# A minibinder on the strand surface of PaaZ

The binder covered a stretch of β-strands and adjoining loops on the bifunctional protein PaaZ from Burkholderiales. This surface carried several glutamates, interspersed with basic side chains and small nonpolar patches.

Target sequence, possibly a single domain of the protein: MSTPFDLDEHLGRRLYFEDLASGQCWESPRRTVTEADVVQFAGLSGDYNALHTDAVFAASHPFGQRAAHGMLTLAIASGLTTRMPVYRLMDGTRLALTELRCQWRKPVLIGDTIHVELSIGEKALSQKRPGTGRVTMLRTVKNQNGEIVVESEWTTLMKCRQEAK

Starting binder, 78 residues: SFSGMSAEELSDAISDKLSKGEPHDPVTAALMEELVEKFEKEEDSKIKIYYGAKLVIYARIAGEKELADRLQAVLAQQ

A model of the two together, with the target as the first chain:
């Protein structure tokens, strides 16, 4: 079965491990976190903690209203990065998420608008998987007030560009 | 004085300020200046890249576009 024609590869736009440079930085689109998002994530995850689901309880909490699950914020942030044009050019060359470190700095409340700043960190060729390398991507989530709400480090295994020889 | 703080301590303090909506606070600026100095002196490529990438993001959040651009240029040479 033949491989479908890849216009981005033909035009040299497809991004491989070697094409990324430490310090490159991009921004995602913005997205408002809604009550529907929180309800759907509670149903998906089974996490019905009162902080996320009970408006009366949450109103008396220091946050002052229902908050998004910390994991929902990460899930939305992950989706936002896929909406970056540069990230689309890594489709097929990103192989696997291998490591995640995360610090939740500030709650995300229903109604907050967030987006992601992505910076390329350390890169290292894989000793165990020839033809691949690990790229650490720093993904910082900001709210509508420009405040950091999440700092995370995502290490992704990526294909190296194959030589013709 | 922040000169006695490690890069890790400086980074955490900057992140704390930025999570509280204080990107233009003079303390934030002073913390960032000190971390930039440590970055410039850092000879271990791995450590330099780690804090450099964080500094690019911090500079962008603080509205320091020229600093962010300079940091990106240095990192691209690593």

Every structure and every verdict on binding came from computational prediction, not measurement.

Binder helix 3 lay across the strands, reaching from target Glu122 to target Lys142. Helix 1 met the target loops bearing Arg105 and Ile148, and helix 4 rested by target Ser22 and Gly23. Each mutant was made from, and compared with, the working design, meaning the best binder up to that point. All mutations were in the binder.

## Helix 3 and the helix 4 edge

The mutant combining tyrosine 58 to alanine with leucine 75 to lysine behaved in prediction as a severely compromised binder. Binder Tyr58 had hydrogen-bonded to target Glu151, and binder Leu75 had rested against target Ser22 and Gly23. The mutant could not be placed reliably. Alanine cannot supply that side-chain hydrogen bond and lysine adds charge at a packing site, so either could have been responsible.

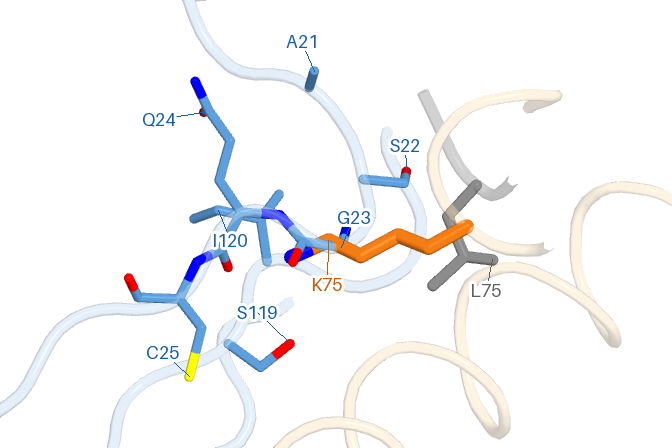
Leucine 75 to lysine, overlaid on the earlier pose, with the old side chain in gray, the new in orange, and target residues including Ser22 and Gly23 in blue. Only one of the repeated predictions is pictured each time, with dashes for its possible hydrogen bonds; a bond that most other predictions lack is treated as absent in the text.

Against the target, the mutant carrying isoleucine 49 to leucine, tyrosine 50 to valine and leucine 75 to valine was predicted to perform far worse than the working design. No dependable binding arrangement emerged. Binder Ile49 had contacted target Gly121 and Glu122, while binder Tyr50 had hydrogen-bonded to target Glu153. Losing that hydroxyl may have mattered, as may the reshaped packing at positions 49 and 75.

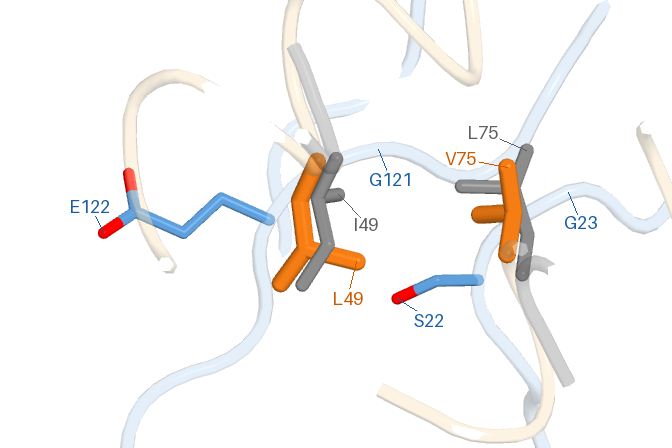
Leucine 75 to valine and isoleucine 49 to leucine, with target Ser22, Gly23, Gly121 and Glu122.

Introducing tyrosine 50 to threonine, arginine 60 to histidine and isoleucine 61 to aspartate was expected to lower binding sharply. The binder's position became uncertain. Its Arg60 had formed salt bridges with target Glu27 and Glu117, which a shorter, mostly neutral histidine would struggle to keep. The mutant also lost the Tyr50 ring and put a charge where binder Ile61 had met target Lys142 and Ile148.

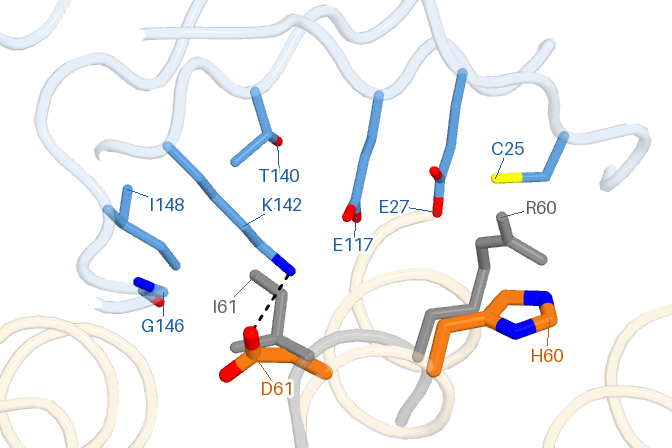
Isoleucine 61 to aspartate and arginine 60 to histidine, with target Glu27, Glu117, Lys142 and Ile148.

The isoleucine 61 to threonine mutation was predicted to leave the binder better able to bind the target. Threonine stayed against target Lys142 and added a hydrogen bond to it, suggesting that a small polar side chain suited this spot. Target Ile148 lost contact with binder residues 19 and 61 but gained binder Tyr58, and binder Arg60 settled against target Glu117. This mutant became the working design.

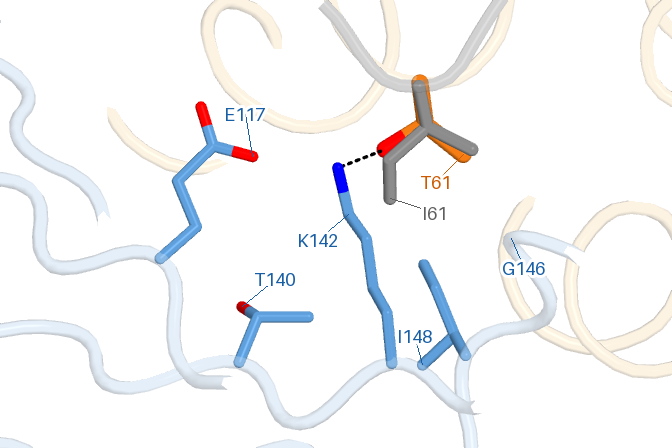
Isoleucine 61 to threonine, with target Thr140, Lys142 and Ile148.

With tyrosine 58 to histidine and arginine 60 to serine, modelled binding was much poorer. Binder His58 only grazed target Glu151, and binder Ser60 lacked the salt bridges to target Glu27 and Glu117. The bridge from binder Lys54 to target Glu151 also disappeared. Both replacements were probably too short to engage the glutamates.

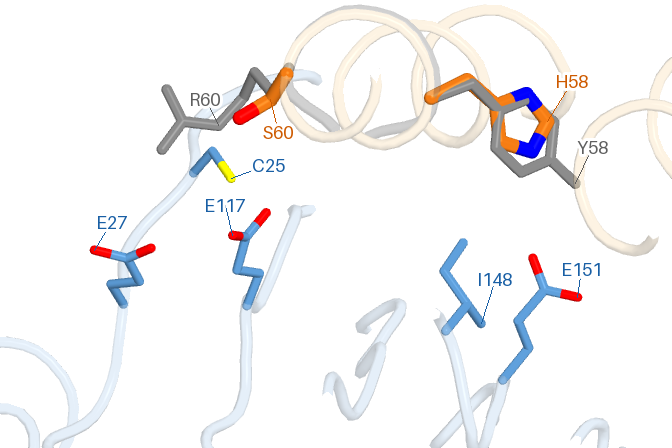
Arginine 60 to serine and tyrosine 58 to histidine, with target Glu27, Glu117 and Glu151.

The mutant pairing isoleucine 49 to lysine with arginine 60 to alanine behaved as a far weaker binder in the calculations. Binder Lys49 still touched target Glu122 and exchanged target Gly121 for Ser22, but formed no salt bridge. Binder Ala60 made no lasting contact, so loss of the arginine's charge pairing was a plausible cause, though not an isolated one.

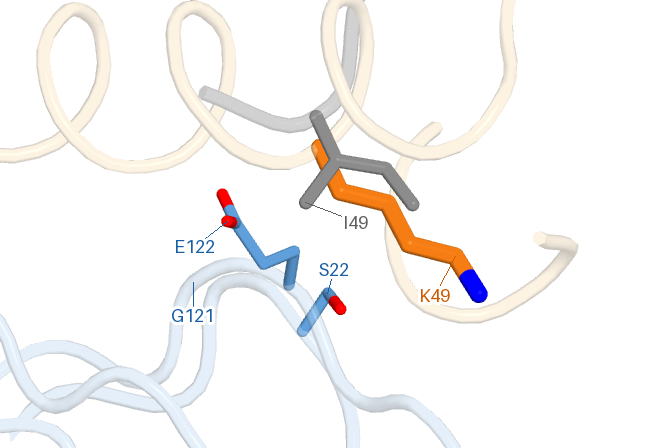
Isoleucine 49 to lysine, with target Ser22, Gly121 and Glu122.

## The central strands and neighbouring loops

Against the target, the mutant with serine 15 to alanine and isoleucine 57 to valine was predicted to outperform the working design. Binder Ala15 stayed against target Arg105 but gave up the hydrogen bond to target Glu151. Binder Val57 kept target Thr140 and traded target Ser119 and Leu138 for Glu117. New packing of binder Tyr58 on target Glu151 and binder Thr61 on target Ile148 suggested that the smaller residues let helix 3 seat more closely. Both mutations were carried forward.

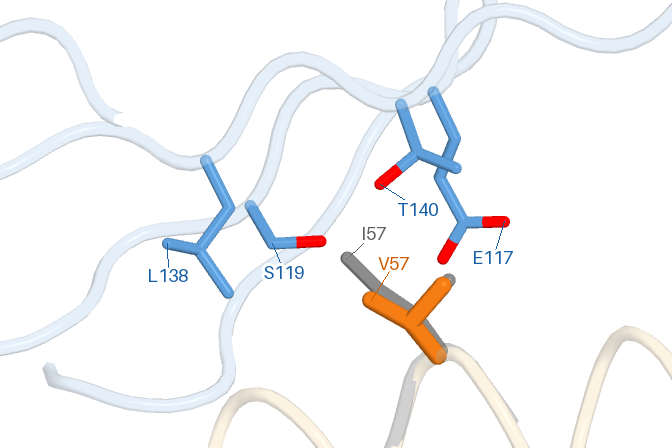
Isoleucine 57 to valine, with target Glu117, Ser119, Leu138 and Thr140.

Introducing threonine 61 to phenylalanine and alanine 76 to leucine greatly lowered computed binding. Binder Phe61 reached target Thr140 but could not hydrogen-bond to target Lys142, while binder Leu76 picked up target Ala21. Helix 1 lost contacts with target Arg105 and Lys106, so the added bulk may have shifted the binder.

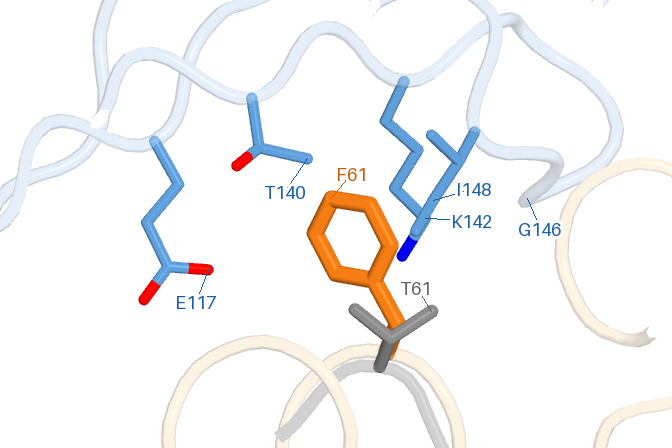
Threonine 61 to phenylalanine, with target Thr140, Lys142 and Ile148.

Together, leucine 18 to isoleucine, lysine 46 to arginine and tyrosine 50 to threonine were predicted to leave the binder less able to bind. Binder Ile18 still touched target Ile148, but the hydrogen bond between their backbones was gone, and binder Thr50 no longer reached target Glu153. A salt bridge from binder Arg46 to target Glu122 apparently did not compensate.

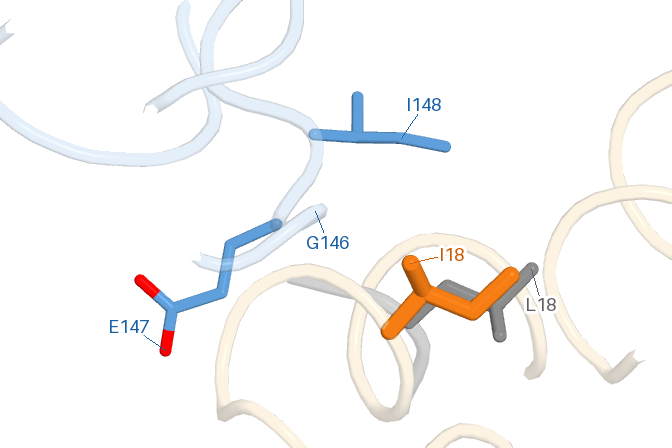
Leucine 18 to isoleucine, with target Gly146, Glu147 and Ile148.

When tyrosine 58 was changed to tryptophan, binding was expected to be far poorer. The tyrosine had lain against target Ile148 and Glu151 and hydrogen-bonded to the latter, whereas the mutant yielded no trustworthy complex. This single mutation suggested that an aromatic ring alone was insufficient, and that the site depended on tyrosine's size, its hydroxyl or both.

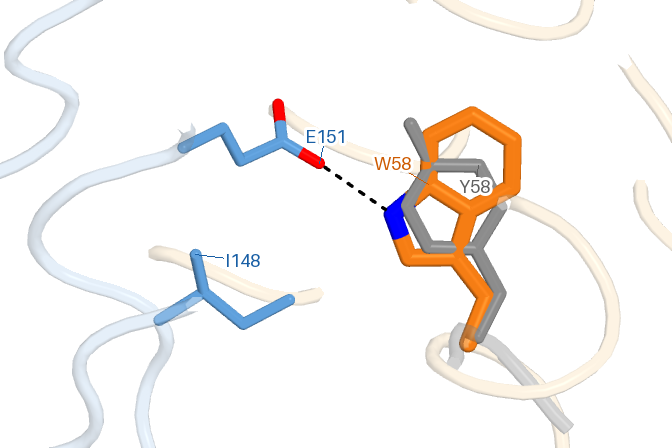
Tyrosine 58 to tryptophan, with target Ile148 and Glu151.

## Charged and polar positions in and around the interface

The mutant combining glutamate 8 to lysine, glutamate 66 to alanine and aspartate 69 to alanine behaved in prediction as an improved binder. The contacts did not explain this. None of the original residues had steadily touched the target, binder Lys8 lay near the like-charged target Arg101, and binder Gln72 stopped packing against target Gly23. A less negative binder may simply have suited the glutamate-rich surface. All three mutations entered the working design.

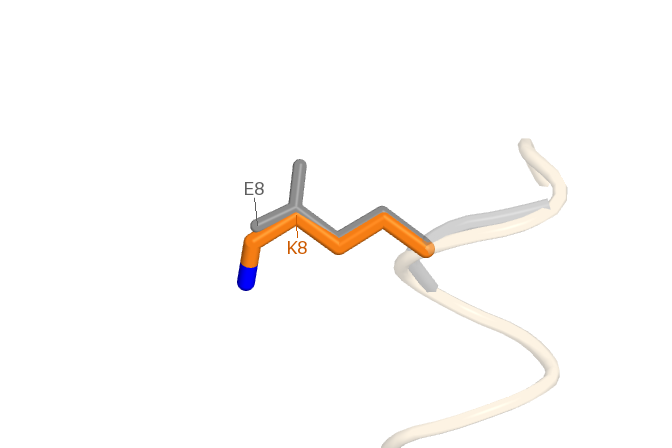
Glutamate 8 to lysine, with no target residue near enough to be drawn.

Against the target, the mutant with isoleucine 49 to leucine and arginine 60 to glutamate was computed to perform far worse. It found no well-defined position on the surface. Reversing the charge that had paired with target Glu27 and Glu117 probably turned attraction into repulsion, although a contribution from binder Leu49 could not be excluded.

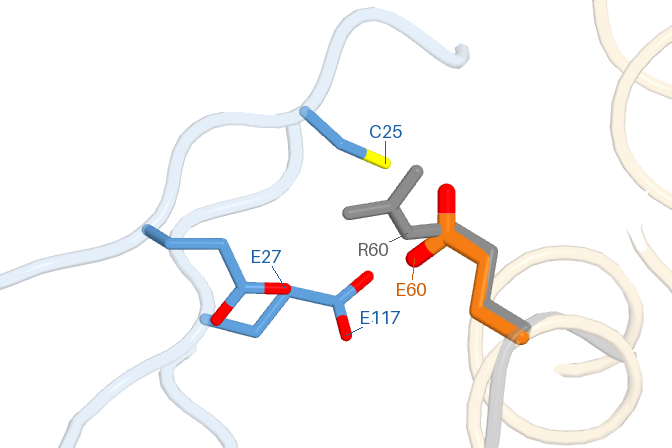
Arginine 60 to glutamate, overlaid on the earlier pose, with target Cys25, Glu27 and Glu117.

Introducing serine 19 to tyrosine and tyrosine 50 to lysine was predicted to reduce binding severely. Binder Tyr50 had by then been hydrogen-bonding to target Arg101 as well as Glu153, whereas the lysine merely leaned on target Glu122. Binder Tyr19 gained hydrogen bonds to target Arg105 and Glu151, but perhaps displaced its neighbours: binder Asp12 lost its salt bridge to target Arg105, and binder Leu18 its backbone bond to target Ile148.

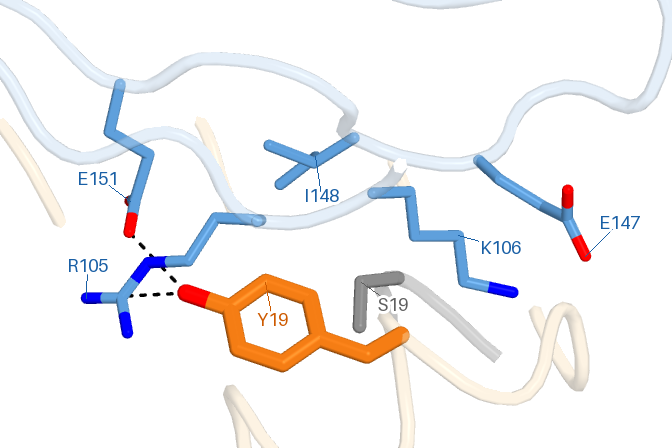
Serine 19 to tyrosine, with target Arg105, Lys106, Ile148 and Glu151.

The combination of tyrosine 50 to asparagine and threonine 61 to valine was expected to leave the binder much less able to bind. Binder Asn50 hydrogen-bonded to target Glu122 instead of Arg101 and Glu153. Binder Val61, similar in shape to threonine, preserved the packing but lacked a hydroxyl for target Lys142. Either change in polar contacts could have accounted for the decline.

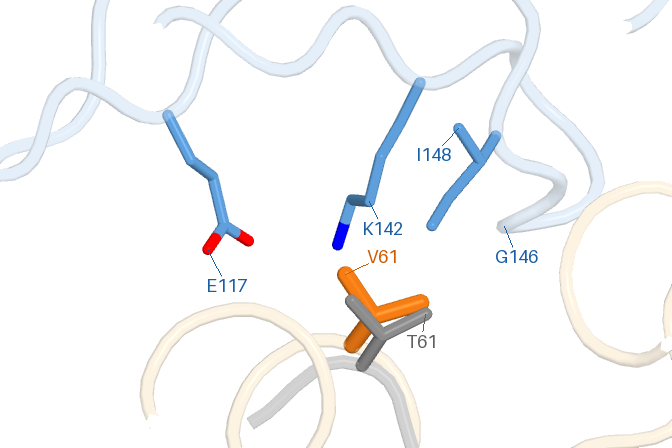
Threonine 61 to valine, with target Glu117, Lys142 and Ile148.

## The binder's periphery and the rim of the interface

With phenylalanine 2 changed to tyrosine, predicted binding was comparable to that of the working design. Neither ring made a persistent target contact from this binder loop, so the added hydroxyl presumably had no partner across the interface. The mutation was not retained.

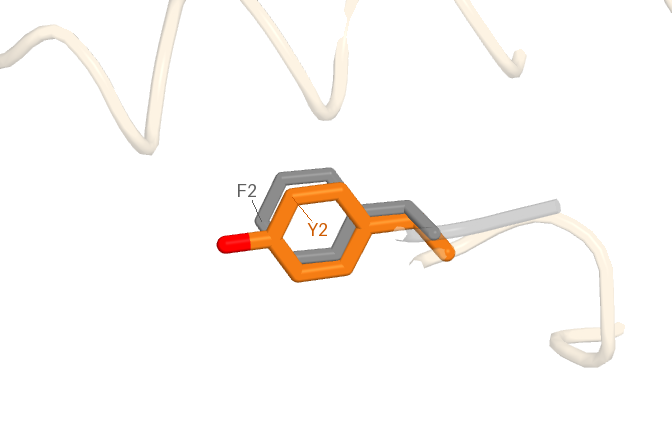
Phenylalanine 2 to tyrosine, with no target residue within drawing range.

The glutamate 40 to aspartate mutant behaved in the calculations as roughly equivalent to the working design. This helix 2 position kept its charge and had no stable target contact in either form. Binder Gln72 regained its packing against target Gly23 without evident benefit, and the working design stayed unchanged.

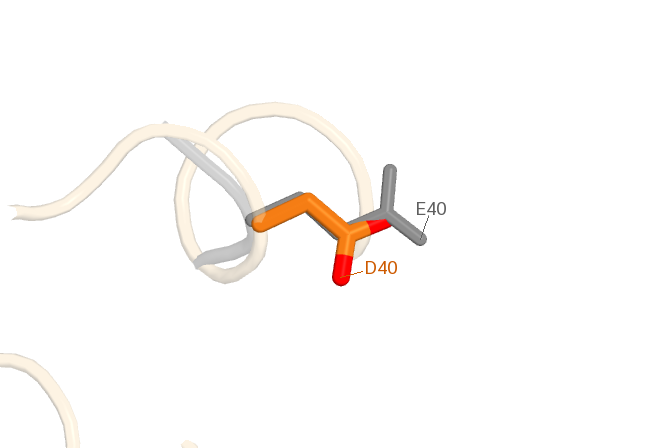
Glutamate 40 to aspartate, with no target residue close enough to appear.

Against the target, the mutant carrying leucine 18 to methionine, isoleucine 49 to valine and leucine 75 to arginine was predicted to fare far worse. The original side chains had packed against target Ile148, Gly121 and Glu122, and Ser22 and Gly23, respectively. Disturbing these separate patches together may have loosened the interface, but the modelled complex was too uncertain to show how.

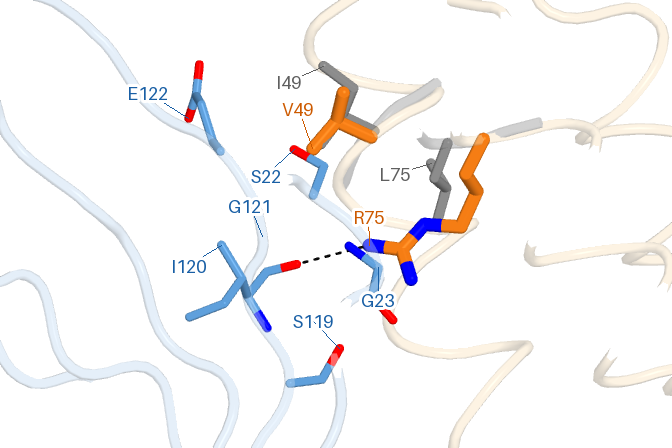
Leucine 75 to arginine and isoleucine 49 to valine, with target Ser22, Gly23, Gly121 and Glu122.

Introducing leucine 18 to lysine and threonine 61 to lysine was expected to weaken binding greatly. No reliable placement was obtained. Both original residues had touched the nonpolar target Ile148, and binder Thr61 had hydrogen-bonded to target Lys142. The lysines plausibly brought charge onto a hydrophobic patch and repelled the target's own lysine.

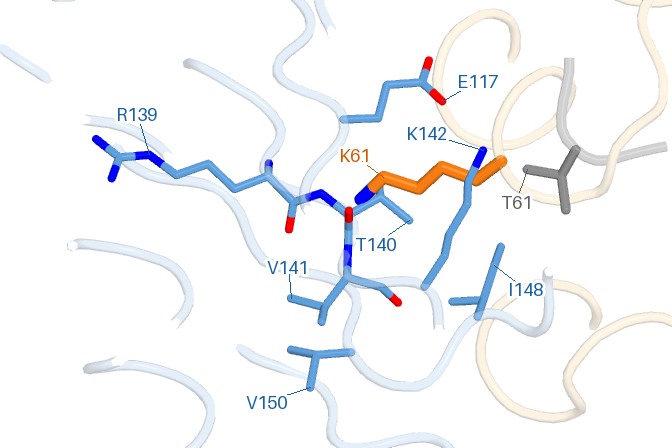
Threonine 61 to lysine, overlaid on the earlier pose, with target Thr140, Lys142 and Ile148.

## The whole interface

The best design overall carried glutamate 8 to lysine, serine 15 to alanine, isoleucine 57 to valine, isoleucine 61 to threonine, glutamate 66 to alanine and aspartate 69 to alanine. Its predicted binding was far better than that of the starting binder, and its interface was modelled with confidence.

Final binder: SFSGMSAKELSDAIADKLSKGEPHDPVTAALMEELVEKFEKEEDSKIKIYYGAKLVVYARTAGEKALAARLQAVLAQQ

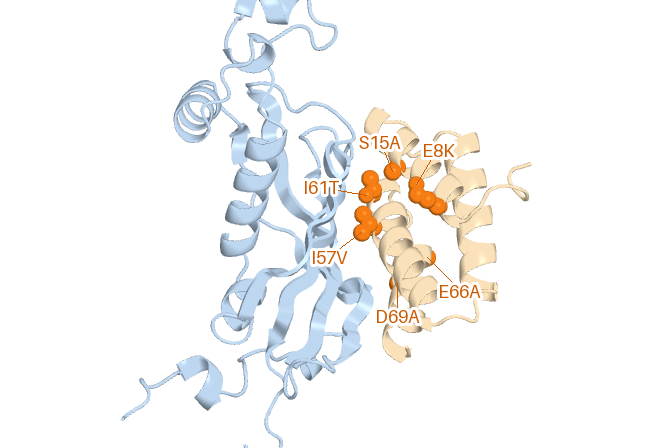
The final complex, with the target in pale blue, the binder in pale orange and side chains that differ from the start as orange spheres.

The predictions favored a binder whose helix 3 matched the target's charged side chains: Tyr50 for target Arg101 and Glu153, Lys54 for target Glu151 and Glu153, Tyr58 for target Glu151, Arg60 for target Glu27 and Glu117, and a small hydroxyl-bearing Thr61 for target Lys142. Among these, only positions 58 and 61 were changed in isolation, and Lys54 was never varied.

Around that core, the favored design kept binder Leu18 against target Ile148 with its backbone hydrogen bond intact, binder Asp12 paired with target Arg105, and nonpolar binder Ile49 and Leu75 at the rim. Small residues at binder positions 15 and 57 were favored as a pair, as was the joint removal of acidic residues at 8, 66 and 69.

The predictions disfavored tryptophan at binder position 58 and every mutant that replaced Tyr50, Tyr58 or Arg60. Mutants with an aromatic ring or a charge at 61, or with substitutions at 18, 49 or 75, were also disfavored, although these always carried other changes. New contacts were generally a poor exchange for the hydrogen bonds and salt bridges along helix 3.